# Mutating a nanobody against a bacterial MoaD/ThiS family protein

Target, a bacterial MoaD/ThiS family protein: MSAGTLAAGTPAAGLVRVTLPAALTEFTGGRSTVDVPGAPAPVGDILAALGAAHPGVRDRLITERGHLRPHVNIFVDGENIRFLSGLDTPVTDGAELVVLPAVSGG

Starting binder, a 124-residue nanobody: QVQLVESGGGLVQAGGSLTLSCVASGRTSSILAMGWFRQAPGKEREFVAAISSRRGSTNYADSVKGRFTISRDDAKNTVYLQMNSLKPEETAVYYCAAEAFDYSRGYILIYIYWGQGTQVTVSS

The site combines a strand surface (Asn73, Phe75, Leu100, Pro101), a loop from Asp77 to Glu79, the helical residues Arg82 and Phe83, and the tail from Ala102 onward. The nanobody's CDR2 meets the loop and helix, while CDR3 runs along the strands and tail and reaches Arg82. Numbering is sequential along each chain, not an antibody scheme. All structures, and all judgments of whether binding rises, falls or holds, are computed rather than measured.

## N59A and Y111P

This double mutant ranks lower than the starting design. In CDR2, Asn59 hydrogen-bonds to the target's Arg82 backbone and touches Phe83, while Tyr111 in CDR3 only grazes Arg82 and Gly105. The mutant cannot be placed reliably. Alanine may be too short, or proline may distort CDR3, but the effects cannot be separated.

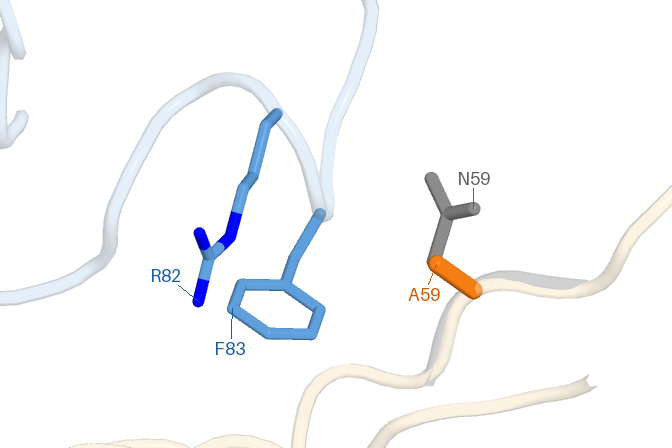
N59A laid onto the earlier pose, with the old side chain gray, the new one orange, and target Arg82 and Phe83 blue. In every panel, a dashed line is a polar contact in that particular model; the text follows the consensus of the predictions, so the two can differ.

## I108K

I108K is predicted to diminish binding. Ile108 of CDR3 sits among the target's Asn73, Phe75, Leu100 and Ala102, and its backbone pairs with Pro101 and Val103. Lysine yields no trustworthy pose, probably because this largely nonpolar pocket cannot compensate a charge.

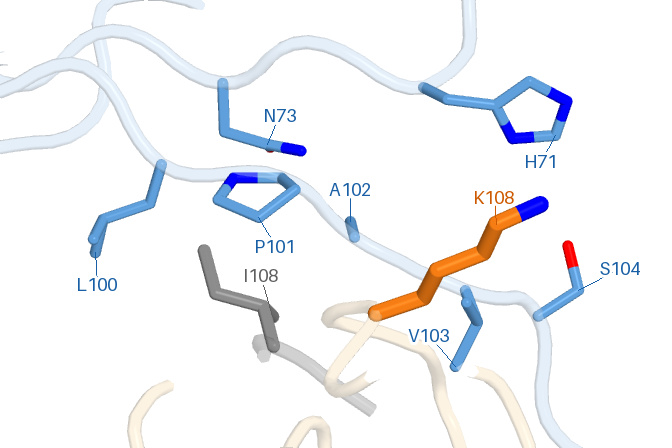
I108K laid onto the earlier pose, near target Asn73, Leu100 and Ala102.

## F101L

F101L is inferior by the score. The CDR3 ring of Phe101 rests against the target's Leu100, and with leucine the docking becomes uncertain. Lost nonpolar surface may matter in this sequence context.

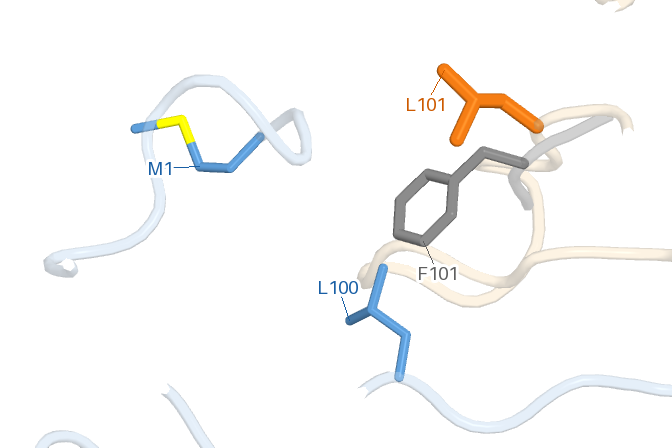
F101L with target Met1 and Leu100.

## N59I

N59I ranks higher and becomes the best design so far. Ile59 keeps the contact with the target's Phe83 but gives up the hydrogen bond to Arg82, and the binder's Ser57 loses its bond to Glu79. A hydrocarbon neighbor for the exposed ring apparently outweighs both losses.

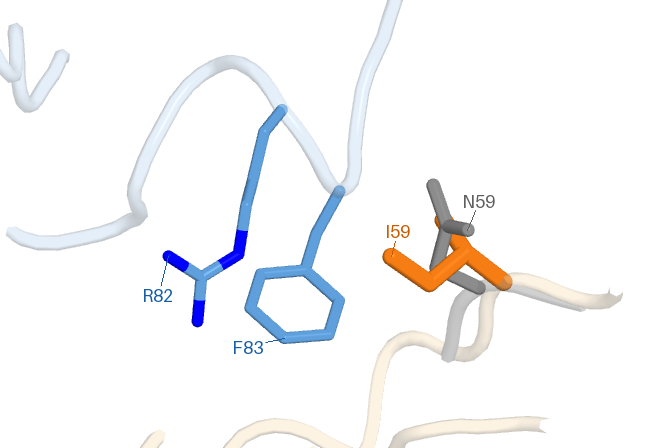
N59I with target Arg82 and Phe83.

## I108L

I108L leaves the ranking about level and is not kept. Leucine preserves the backbone pairing and the pocket contacts, except with the target's Leu100. Elsewhere, the binder's Leu32 reaches Phe75 and its Ile110 leaves Val103. The pocket seems to accept either isomer.

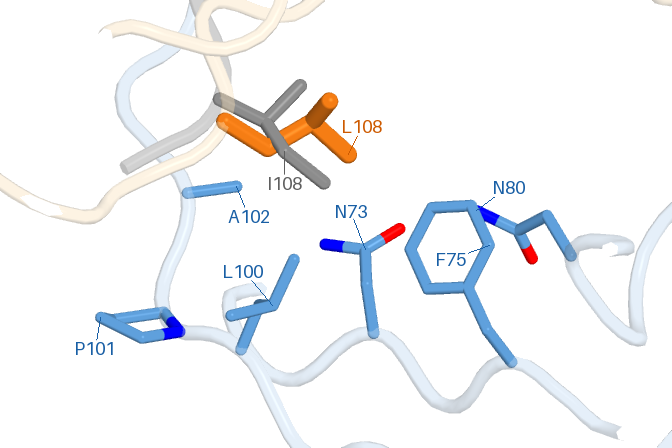
I108L with target Asn73, Phe75, Leu100 and Ala102.

## R54D

R54D is predicted to bind far more weakly. Arg54 of CDR2 lies over the target's Gly78, between acidic Asp77 and Glu79. Aspartate gives no dependable pose, plausibly because it replaces an attractive charge with a repulsive one.

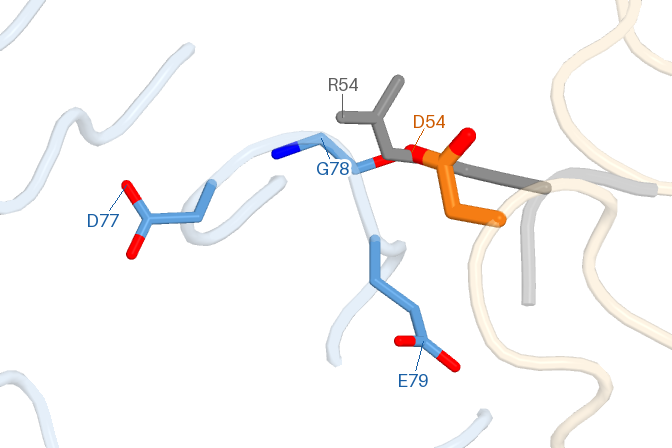
R54D with target Asp77, Gly78 and Glu79.

## R55W

R55W is predicted to boost binding and is carried forward. Arg55 of CDR2 hydrogen-bonds to the target's Asp77 backbone and leans on Glu79. Tryptophan loses that bond in this model but spreads across Asp77, Glu79 and Leu84, retaining a main-chain bond to Glu79. The binder's Ser57 also regains its bond to Glu79. Broad coverage seems more useful here than charge.

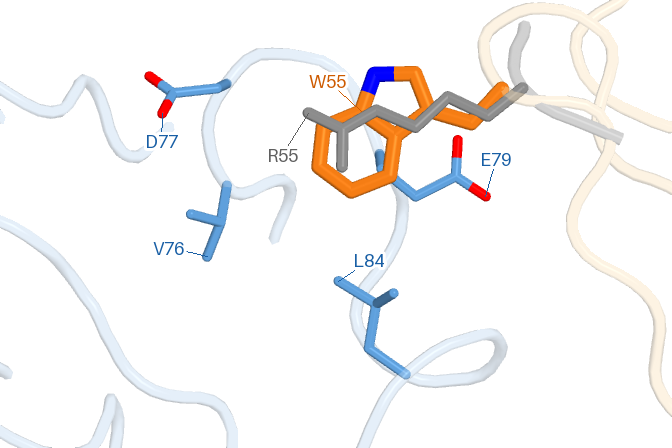
R55W with target Asp77, Glu79 and Leu84.

## S52H

S52H ranks far lower. Ser52 of CDR2 hydrogen-bonds to the target's Glu79 while tucked against Phe83. No reliable complex emerges with histidine, whose ring probably crowds a space suited to a small hydroxyl.

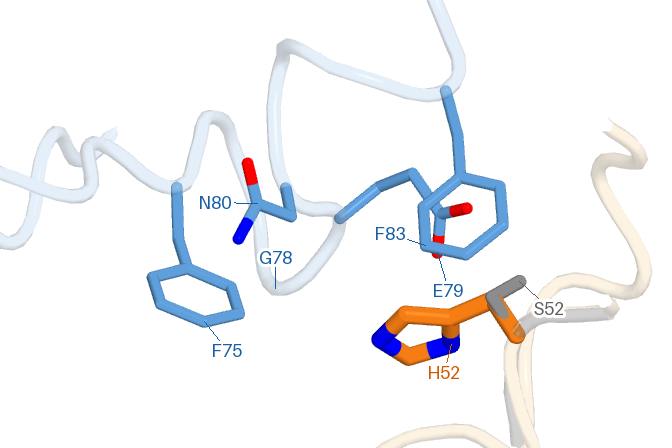
S52H laid onto the earlier pose, near target Glu79 and Phe83.

## A50L and Y107V

Together these mutations are superior by the score, and both are kept. In CDR2, Leu50 meets the target's Phe83 as alanine did, with a larger nonpolar surface. In CDR3, Val107 holds Pro101 but loses tyrosine's contact with Val103. The binder's Ile59 gains Arg82, while its Ala33 leaves Phe83. A snugger fit around Phe83 is plausible, but neither mutation can be credited alone.

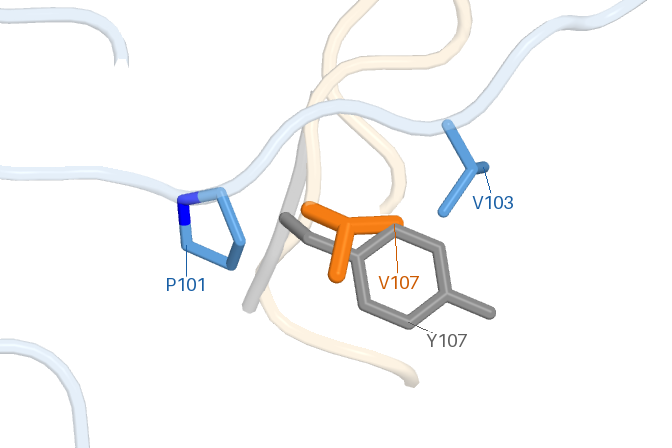
Y107V with target Pro101 and Val103.

## S57V

S57V is predicted to weaken binding. Valine at this CDR2 position still touches the target's Glu79 and Phe83 but cannot make serine's hydrogen bond to the carboxylate. The binder's Leu32 and Ala33 gain Phe75 and Phe83, respectively, and Ile59 loses Arg82. Glu79 probably prefers a polar neighbor here.

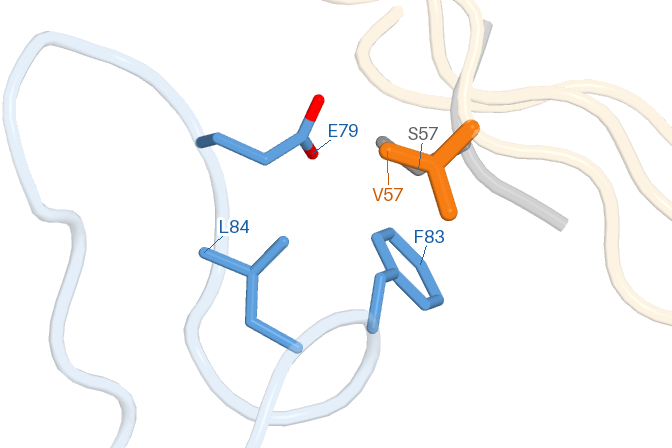
S57V with target Glu79, Phe83 and Leu84.

## W55R

Restoring arginine ranks lower than the best design so far. It recovers the hydrogen bond to the target's Asp77 backbone, but loses the Leu84 contact and the main-chain bond to Glu79. This supports the reading that the broad indole suits the site better.

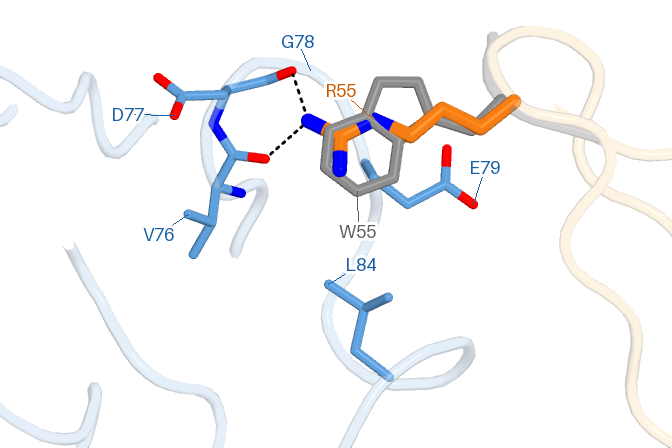
W55R with target Asp77, Glu79 and Leu84.

## E99L

E99L causes a large drop in predicted binding. Glu99 of CDR3 forms the interface's only salt bridge, with the target's Arg82. Leucine cannot replace it, and the pose becomes uncertain, suggesting that this charge pair helps anchor the nanobody.

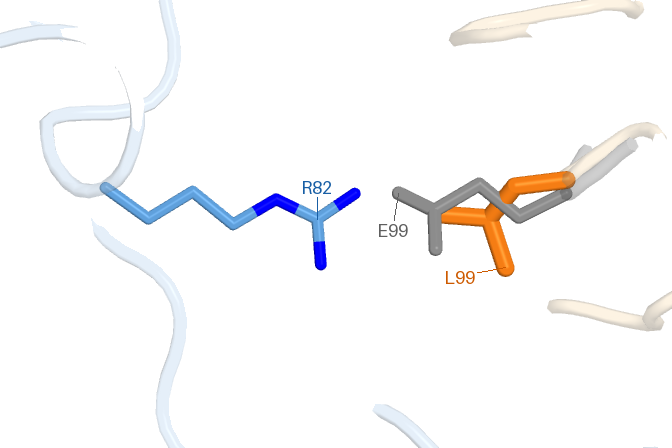
E99L laid onto the earlier pose, near target Arg82.

## I110P

I110P is predicted to bind more tightly and becomes the best design so far. Ile110 of CDR3 touches the target's Ala102 and Val103 and makes backbone hydrogen bonds with Val103 and Gly105. Proline, which has no amide hydrogen, keeps only the Ala102 contact, while the binder's Val107 picks up Val103. The contacts do not explain the gain, though proline may stiffen the loop in a useful shape.

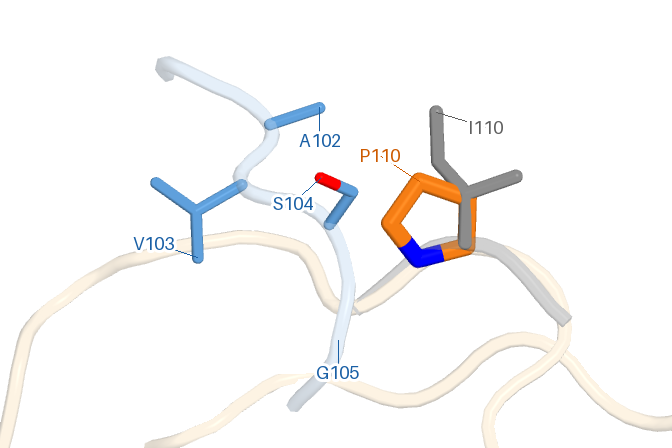
I110P with target Ala102, Val103 and Gly105.

## I108V

I108V scores about the same and is not adopted. Although one carbon smaller, valine retains all four pocket contacts and the backbone pairing with the target's Pro101 and Val103. Aliphatic character seems to matter more than exact size.

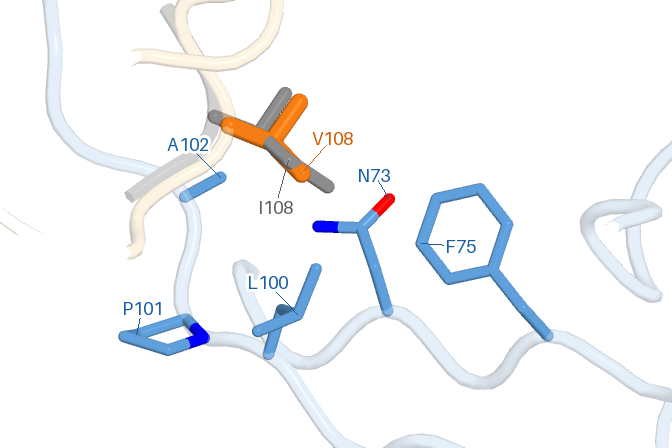
I108V with target Asn73, Phe75, Leu100 and Ala102.

## F101L

In this background, F101L makes little difference to the ranking, and phenylalanine stays. Leucine only brushes the target's Leu100, so the ring's contact appears dispensable here. The same mutation ranked lower in the starting design; perhaps the intervening mutations now steady the interface.

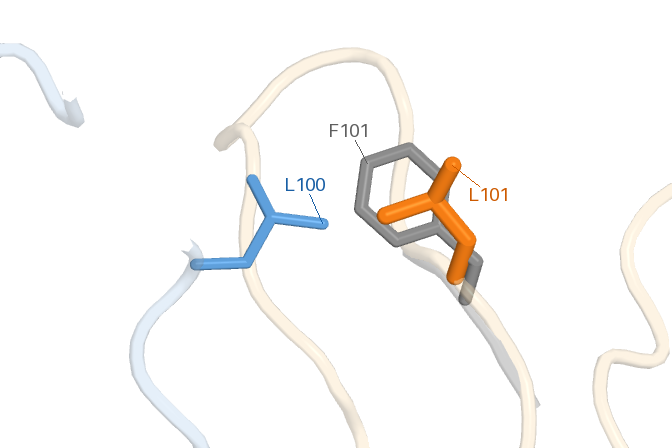
F101L with target Leu100.

## I112L

I112L is inferior by the score. Ile112 of CDR3 lies against the target's terminal Gly105 and Gly106, whereas leucine makes no lasting contact. Isoleucine's branch near the backbone may be what holds it against this flat tail.

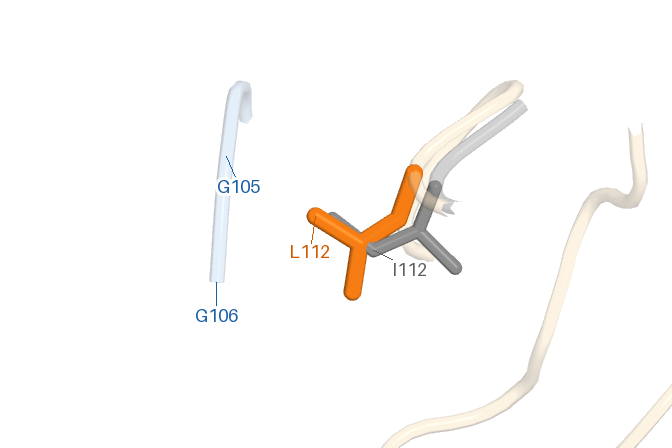
I112L with target Gly105 and Gly106.

## What the target wants from a binder

The overall best design carries A50L, R55W, N59I, Y107V and I110P. It ranks far higher than the start, and its interface is modelled with confidence.

Final sequence: QVQLVESGGGLVQAGGSLTLSCVASGRTSSILAMGWFRQAPGKEREFVALISSRWGSTIYADSVKGRFTISRDDAKNTVYLQMNSLKPEETAVYYCAAEAFDYSRGVILPYIYWGQGTQVTVSS

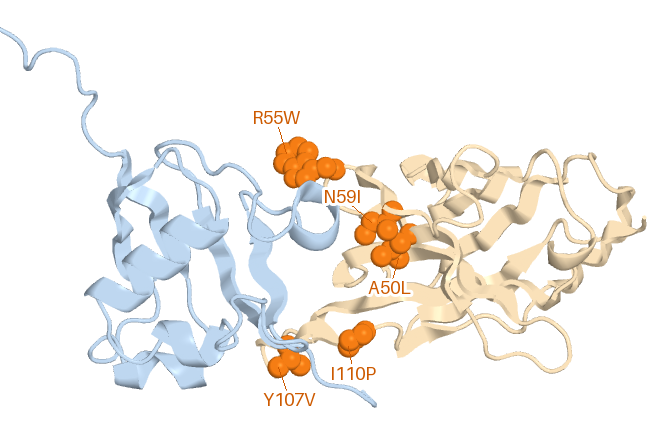
The final complex, with the target pale blue, the binder pale orange, and side chains that differ from the start as orange spheres.

Around the target's Phe83, the predictions favor nonpolar binder residues: Ile59, and possibly Leu50, which was tested only with Val107. The neighboring Arg82 calls for the acidic Glu99, and in the final model also hydrogen-bonds to the binder's Tyr111.

At the target's acidic loop, they favor Arg54 over Gly78, a broad Trp55, which bonds to the Asp77 backbone in the final model, and small polar serines at 52 and 57. Ser52 bonds to Glu79, although Ser57 does so only in some models.

Along the target's strands and tail, they favor an aliphatic residue at binder position 108 with its backbone paired to Pro101 and Val103, followed by Pro110 and Ile112. Phe101 is the safer choice across backgrounds.

The predictions argue most strongly against an acid at 54, a bulky ring at 52 and loss of the acid at 99. They also disfavor lysine at 108, valine at 57 and leucine at 112.